# Designing a minibinder for a basic surface on a rice HMA domain

A surface crowded with lysine and arginine poses a problem of charge and solvation. These side chains are flexible and well hydrated, so a partner must repay the cost of ordering them and displacing their water, whether by pairing with their charged tips or by lying against their hydrocarbon stems. The site considered here, on an HMA domain-containing protein from rice (Oryza), is such a surface.

Target sequence: MGILVISADLKCCRCKEKLSKILCSLRDKYGIEKTEYEDKDDRVIVRGNFPTDKLRSVIWCKAGRKLIRDIAVVDVWPPPKKPETAGGTTPAPAVANPSARRNGRRYAAQS

Starting binder sequence: SKLNKKRFDEIDEWMDGALDLLNAIDDFLDEVLEEGKKESLSLYYKVDDIYNFFLDNFIFDDEDKEYSEKEFKKFVKQFEKQQKLKDEFLRILN

The predicted pose of the binder on its target:
Amino acid sequence: MGILVISADLKCCRCKEKLSKILCSLRDKYGIEKTEYEDKDDRVIVRGNFPTDKLRSVIWCKAGRKLIRDIAVVDVWPPPKKPETAGGTTPAPAVANPSARRNGRRYAAQS
Amino acid sequence: SKLNKKRFDEIDEWMDGALDLLNAIDDFLDEVLEEGKKESLSLYYKVDDIYNFFLDNFIFDDEDKEYSEKEFKKFVKQFEKQQKLKDEFLRILN
């Protein structure tokens, strides 16, 4: 079970609409089970039984920096009242967002 | 203006179409044998370039943005390429 926390400008209606289209297009392929839009906090919570590093990379490639500020992989959301570990949210070794990142296929073509 | 709104809606639709095509090629690439991948992968990157052109140049949060005739012609040119690539992909499927 994976959880992605996407930071994005959700007060921009068109930006939210484009991001929503991207997430909707990935839903069946990656087994996204729930998508929660927290407009006031500029966050989208994506839950499902998906390969988290792969999905994070694909979302970055299709949305880019114009739609997305950051994507975090977390073990639990919302953060627990009493931390089970120091720092609360476990920083996953995320697929880095390289400056030239366009789409996940670019990585595949190089390998 | 009425013309400006029409152009916004057209470019918006073209951008969505590019994303749809990119996703369709991506799905096909996951299903094909290695022998069939080269042509489809080339097509994927060409559509990727078009989608990124829309992402970079289309101001999708400003319906009042006025594009010059030169700018609009660039969008039209990208859409024409997109349609040719869509036809090429459909031929690969059949």

The binder has 94 residues and three helices. The acidic face of helix 1 meets the target's Arg14, Lys18, Lys21, Lys29 and Arg105. Helix 2 reaches the target's Lys62 and Arg105, and the following loop sets the binder's Phe60 against the target's Cys15, Lys18 and Leu67. Each step mutates the best design so far and is compared with it. Every structure, and every gain or loss in binding, is a computational estimate rather than a measurement.

## 1. Positions 20, 29, 44 and 61

For aspartate 20 to lysine, leucine 29 to lysine, tyrosine 44 to phenylalanine and aspartate 61 to arginine, the model expects binding to fall sharply. No reliable complex emerges. Originally, the binder's Asp20 pairs with the target's Lys21, its Leu29 and Tyr44 lie against the target's Arg105, and its Asp61 touches the target's Cys12. Adding positive charge opposite a basic surface probably causes repulsion, although no single mutation can be blamed.

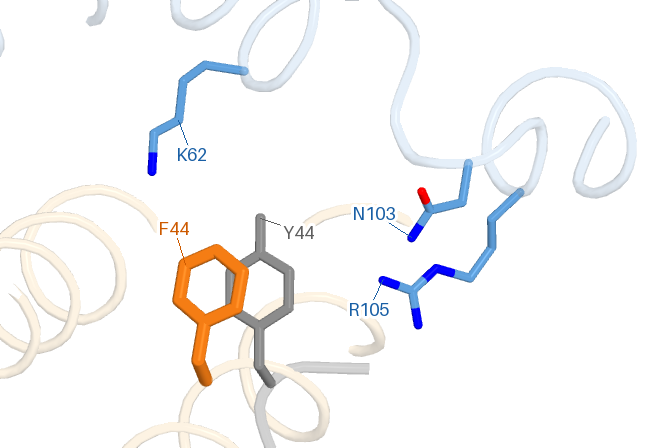
Tyrosine 44 to phenylalanine near the target's Lys62, Asn103 and Arg105, with the old side chain gray, the new one orange and target residues blue. Throughout, dashed lines are the polar contacts of just the one model drawn; some don't hold up in repeat predictions, and the text doesn't count them.

## 2. Position 25

Isoleucine 25 to valine is predicted to bind more tightly than the best design so far. This helix 1 position makes no steady contact with the target before or after losing a methylene group, so contacts do not explain the gain. Val25 is carried forward.

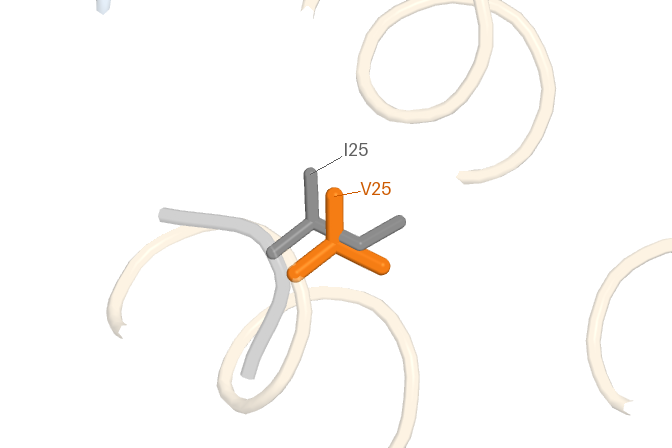
Isoleucine 25 to valine, with no target residue near enough to draw.

## 3. Positions 55, 73 and 76

Together, leucine 55 to tryptophan, lysine 73 to glutamate and valine 76 to leucine are computed to benefit binding. Position 55, in helix 2, keeps its backbone hydrogen bond to the target's Lys66, and the larger indole also rests on the target's Lys66 and Leu67. The other two mutations lie in helix 3, without steady target contact. Added packing or a more negative charge may outweigh the contacts that the binder's Asp26 and Leu29 lose with the target's Arg105. All three mutations are carried forward.

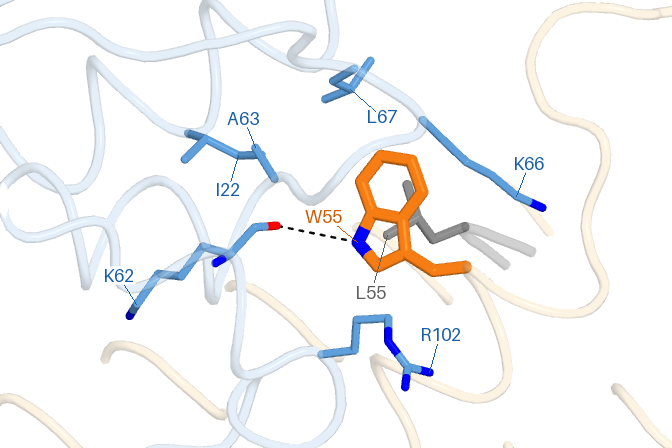
Leucine 55 to tryptophan among target residues including Lys62, Lys66 and Leu67.

## 4. Position 48

Aspartate 48 to glutamate is predicted to hinder binding. The helix 2 aspartate grazes the target's Arg105, whereas the longer glutamate finds no steady partner, and the binder's Asp27 loses its salt bridge to the target's Lys29. Since charge is conserved, side-chain geometry is the likelier cause. Asp48 stays.

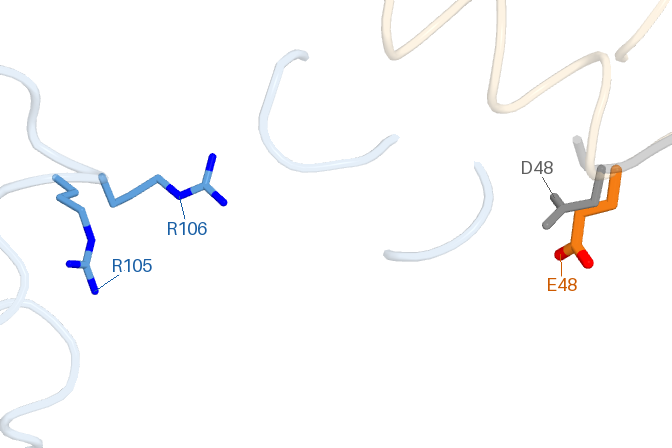
Aspartate 48 to glutamate beside the target's Arg105 and Arg106.

## 5. Positions 38, 40 and 82

The variant with lysine 38 to glutamate, serine 40 to alanine and glutamine 82 to methionine is modelled as a much weaker binder than the best design so far. It has no dependable bound arrangement and is discarded. None of the original residues, in helices 2 and 3, steadily touches the target, so contacts leave the loss unexplained.

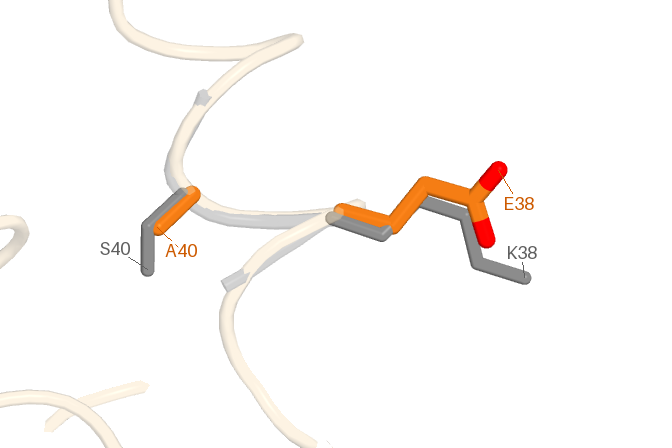
Lysine 38 to glutamate and serine 40 to alanine, overlaid on the earlier pose, with no target residue near enough to draw.

## 6. Positions 37, 38, 62 and 82

The variant with lysine 37 to aspartate, lysine 38 to glutamate, aspartate 62 to asparagine and glutamine 82 to methionine shows improved predicted binding. None of these positions holds a steady target contact, but the pose shifts and the binder's Asp27 now lies against the target's Lys29. Exchanging lysines for acids plausibly strengthens long-range attraction. Glu38 and Met82 also appear in step 5, so their effect seems to depend on the accompanying mutations. All four are kept.

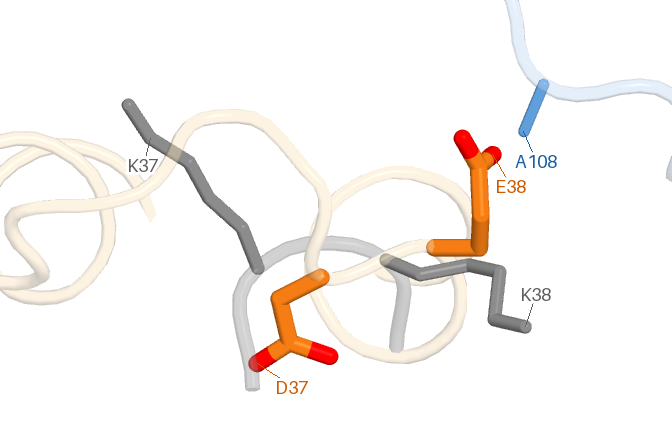
Lysine 37 to aspartate and lysine 38 to glutamate near the target's Ala108, with the old binder overlaid on the new pose.

## 7. Positions 12, 16 and 44

For aspartate 12 to lysine, aspartate 16 to proline and tyrosine 44 to phenylalanine, the model expects a steep fall in binding. It cannot place the variant with confidence. The binder's Asp12 normally pairs with the target's Arg14 and Lys18, and its Asp16 with that same lysine. Charge reversal and a helix-breaking proline would both disturb this network. The binder's Tyr44, which rests on the target's Asn103 and Arg105, again changes alongside harsher mutations, so the value of its hydroxyl remains unknown.

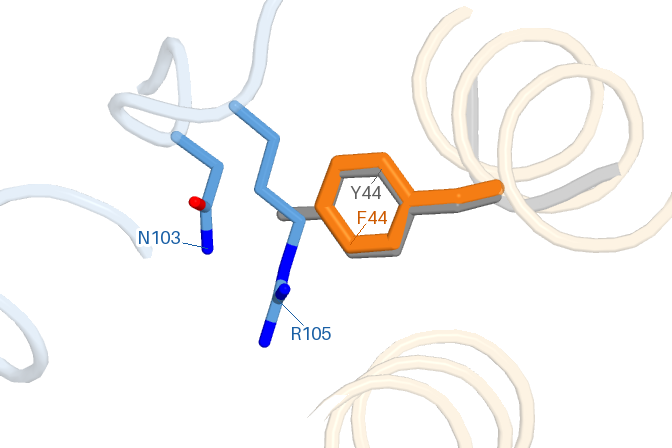
Tyrosine 44 to phenylalanine, overlaid on the earlier pose beside the target's Asn103 and Arg105.

## 8. Position 46

Lysine 46 to tyrosine is predicted to bind far more loosely than the best design so far. No credible complex forms, although this helix 2 lysine has no steady target contact to lose. The cause is unclear, but removing a positive charge evidently does not guarantee a gain. Lys46 stays.

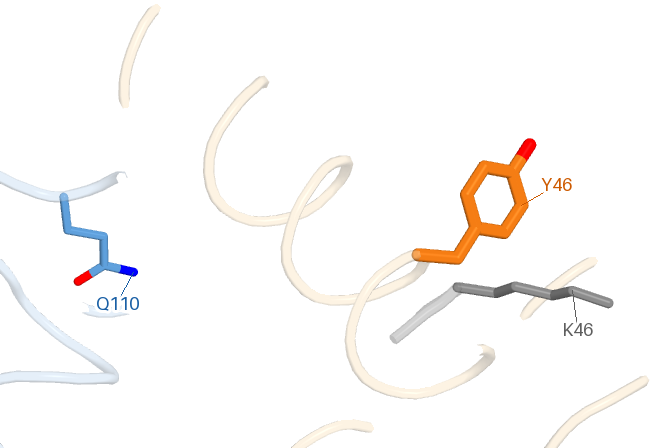
Lysine 46 to tyrosine near the target's Gln110.

## 9. Positions 55, 59 and 65

Together, tryptophan 55 to leucine, isoleucine 59 to glutamate and lysine 65 to alanine are computed to be beneficial. The restored leucine gives up the indole's contact with the target's Arg101 but keeps the hydrogen bond to the target's Lys66 and the packing on Lys66 and Leu67. Tryptophan therefore appears dispensable. The two loop mutations add net negative charge without steady contacts of their own.

Elsewhere, the binder's Asp26 and Asp49 gain salt bridges to the target's Lys29 and Arg102, respectively, and its Met15 settles against the target's Lys18. These may outweigh the packing lost by the binder's Leu19 and Asp27. All three mutations are carried forward.

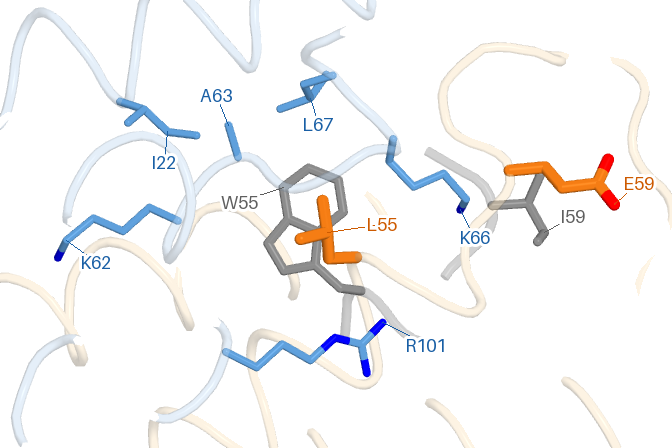
Tryptophan 55 to leucine and isoleucine 59 to glutamate, with target residues including Lys66, Leu67 and Arg101.

## 10. Positions 29, 45, 60 and 63

Combining leucine 29 to glutamate, tyrosine 45 to aspartate, phenylalanine 60 to tyrosine and glutamate 63 to lysine is predicted to hinder binding severely. The binder's Glu29 gains a salt bridge to the target's Arg105, and its Tyr60 adds a backbone hydrogen bond with the target's Arg14. However, the binder's Asp45 cannot reproduce the ring's packing on the target's Arg102 and Arg105, and its Lys63 brings like charge near the target's Arg14. The binder's Asp49 also loses its salt bridge. The new polar contacts apparently fail to compensate, and the set is discarded.

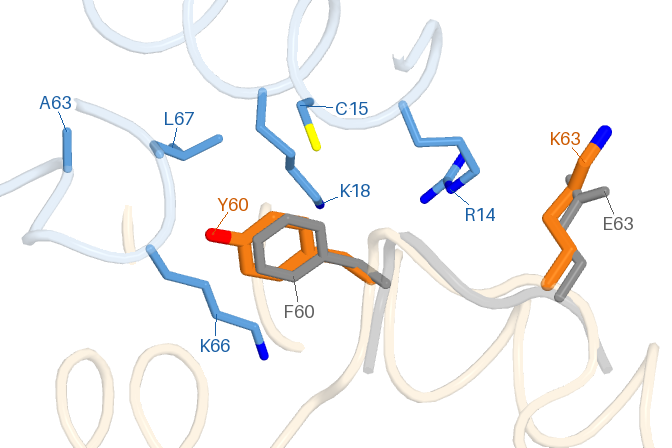
Phenylalanine 60 to tyrosine and glutamate 63 to lysine near the target's Arg14, Cys15, Lys18 and Leu67.

## 11. Position 60

The phenylalanine 60 to glutamine variant is modelled as a far weaker binder than the best design so far. Its position on the target becomes uncertain. The original ring covers a largely nonpolar patch formed by the target's Cys15, Leu67 and the stem of Lys18, which a flexible, polar amide probably fills poorly. Phe60 stays.

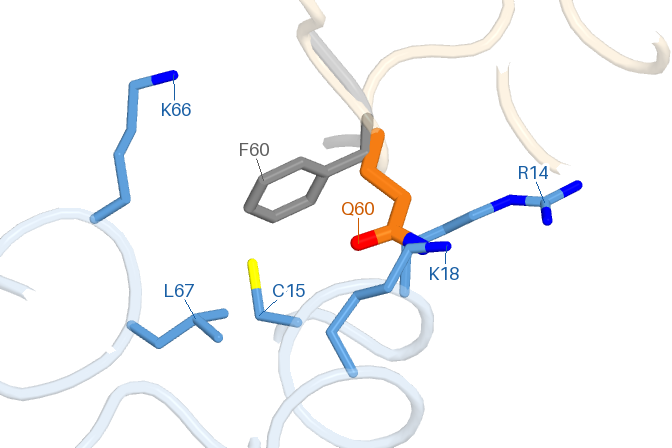
Phenylalanine 60 to glutamine, overlaid on the earlier pose near the target's Cys15, Lys18 and Leu67.

## 12. Positions 15, 27 and 29

The variant with methionine 15 to aspartate, aspartate 27 to glutamine and leucine 29 to tyrosine shows greatly reduced predicted binding. It yields no trustworthy complex. The mutations remove nonpolar packing on the target's Lys18, neutralize a partner of the target's Lys29 and add bulk beside the target's Arg105. Any of these helix 1 changes could be responsible, and none is kept.

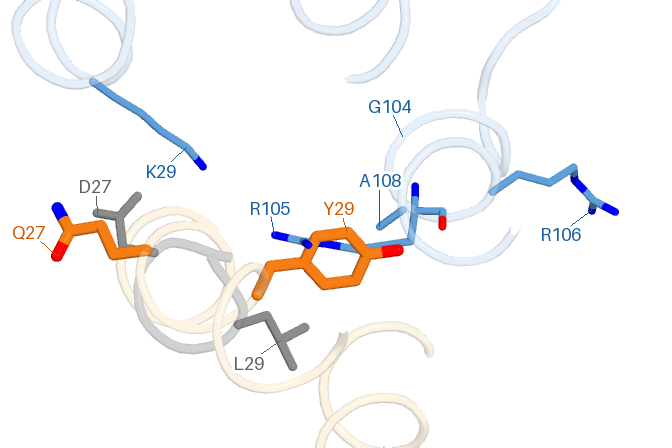
Leucine 29 to tyrosine and aspartate 27 to glutamine, overlaid on the earlier pose near the target's Lys29 and Arg105.

## 13. Positions 15, 27 and 84

For methionine 15 to phenylalanine, aspartate 27 to asparagine and lysine 84 to tyrosine, the model expects binding to fall. The binder's Phe15 still lies against the target's Lys18, and its Tyr84, in helix 3, makes no steady contact. Its neutral Asn27, however, only brushes the target's Lys29, and its Asp56 no longer pairs with the target's Arg101. The lost salt bridges are a plausible cause, and the set is dropped.

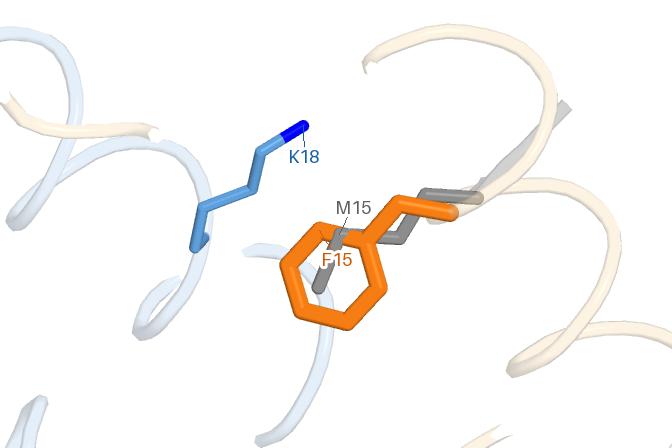
Methionine 15 to phenylalanine beside the target's Lys18.

## 14. Position 51

Tyrosine 51 to arginine is predicted to be much looser in binding than the best design so far. Both helix 2 side chains hydrogen-bond to the backbone of the target's Lys62, but only tyrosine also packs against that residue. The binder's Tyr45 loses contact with the target's Arg102 as well. The hydrogen bond alone seems insufficient when a cation replaces a ring beside a lysine. Tyr51 stays.

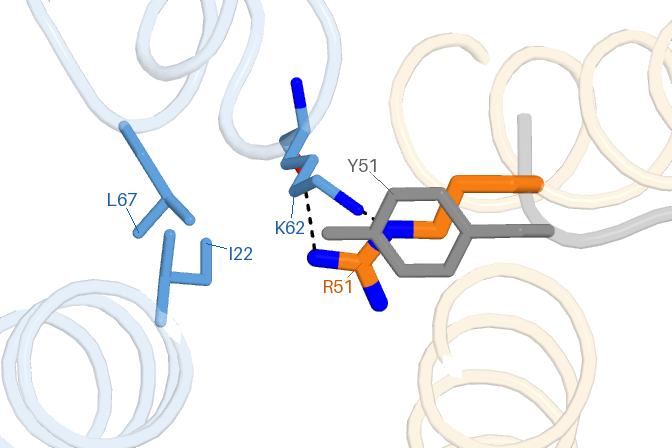
Tyrosine 51 to arginine among the target's Ile22, Lys62 and Leu67.

## 15. Position 63

Glutamate 63 to serine is computed to be very harmful to binding. The loop glutamate only skims the target's Arg14, serine makes no steady contact, and the binder's Tyr45 again leaves the target's Arg102. Such modest changes hardly explain the size of the loss. Attraction at a distance may matter, which would also fit the lysine tried here in step 10. Glu63 stays.

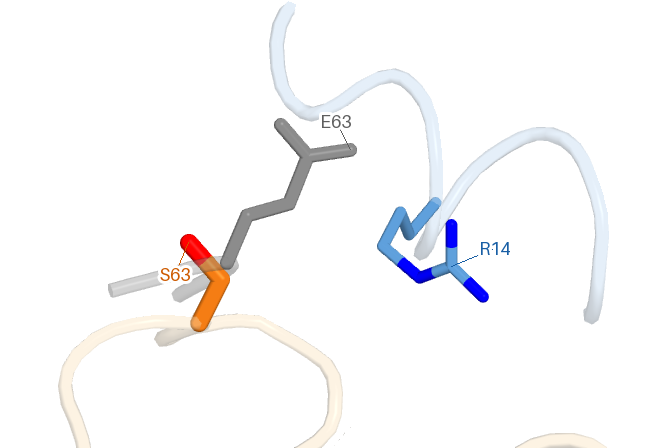
Glutamate 63 to serine near the target's Arg14.

## 16. Positions 16, 41 and 49

Combining aspartate 16 to glutamate, leucine 41 to tyrosine and aspartate 49 to leucine is predicted to hinder binding. The binder's longer Glu16 pairs with the target's Lys21 as well as Lys18. In helix 2, however, position 41 stops packing on the target's Arg105, position 49 loses its salt bridge to the target's Arg102, and Tyr45 leaves both arginines. These losses probably dominate, and the set is dropped.

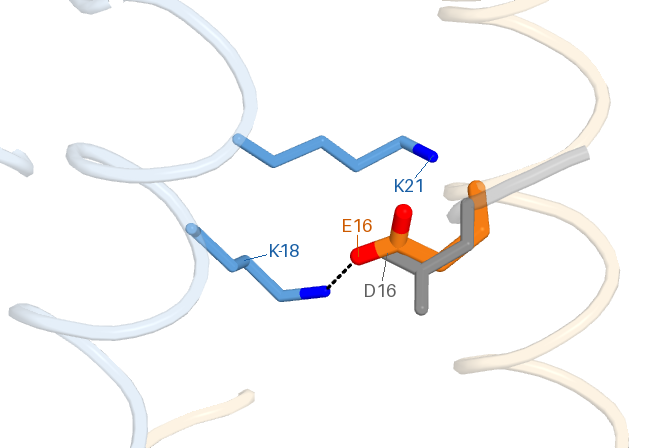
Aspartate 16 to glutamate beside the target's Lys18 and Lys21.

## 17. Position 60

The phenylalanine 60 to tryptophan variant is modelled as a much weaker binder than the best design so far. The indole keeps the original contacts, reaches the target's Lys66 and adds a backbone hydrogen bond with the target's Arg14. Yet the binder's Leu55 loses its hold on the target's Lys66, and its Met15 leaves the target's Lys18. The larger ring seems to displace its neighbours. Taken with the glutamine and tyrosine variants, this suggests a patch that selects for both size and nonpolar character. Phe60 stays.

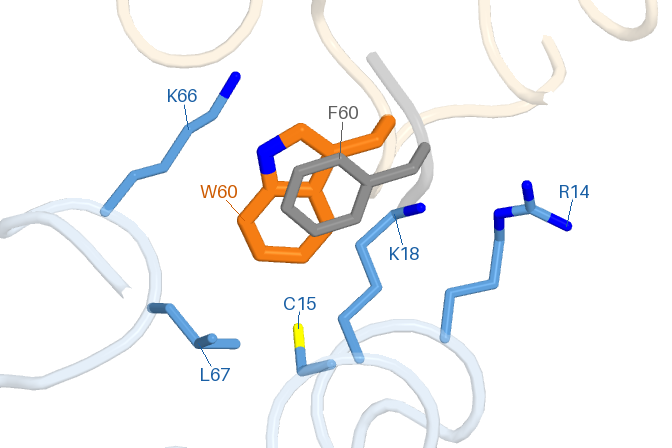
Phenylalanine 60 to tryptophan among the target's Arg14, Cys15, Lys18, Lys66 and Leu67.

## What the predictions favor

The best design overall comes from step 9, with a confidently modelled interface and far better predicted binding than the start.

Final binder sequence: SKLNKKRFDEIDEWMDGALDLLNAVDDFLDEVLEEGDEESLSLYYKVDDIYNFFLDNFEFDNEDAEYSEKEFEKFLKQFEKMQKLKDEFLRILN

It carries Val25, Asp37, Glu38, Glu59, Asn62, Ala65, Glu73, Leu76 and Met82. None steadily touches the target, but together they make the binder more negative, which may account for part of the predicted gain.

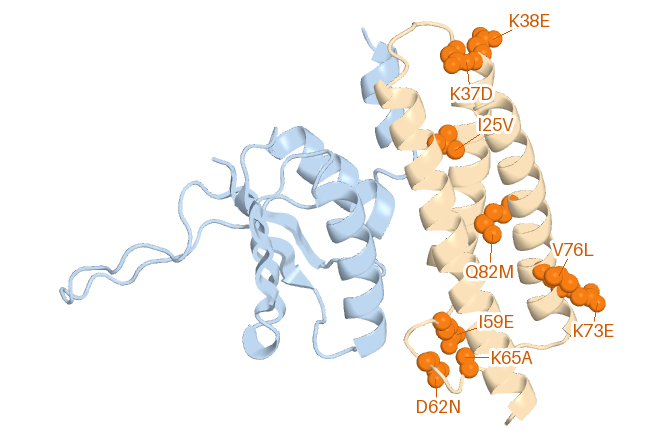
The final complex, with the target pale blue, the binder pale orange and side chains that differ from the start as orange spheres.

The predictions favor an acidic helix 1, in which the binder's Asp12, Asp16 and Asp20 meet the target's Arg14, Lys18 and Lys21, and its Asp26, Asp27 and Asp30 gather around the target's Lys29 and Arg105. The binder's Asp49 and Asp56 extend this pairing to the target's Arg102 and Arg101, while its Asn23 hydrogen-bonds to the target's Ser25 and Lys62.

Between these charges, the favored side chains are nonpolar or aromatic. The binder's Met15 and Leu55 cover lysine stems, and its Leu29, Leu41, Tyr44 and Tyr45 surround the target's Arg105, although these positions are mutated only in combination. Single mutations give firmer support to the binder's Phe60 on the nonpolar patch, its Tyr51 against the target's Lys62, and its Glu63, Asp48 and Lys46 at the margins.

The predictions argue against placing cations opposite the basic residues, putting proline in helix 1, trading packing residues for charged ones, or enlarging the ring at position 60. Extra negative charge appears most useful around the interface, where it leaves the existing packing intact.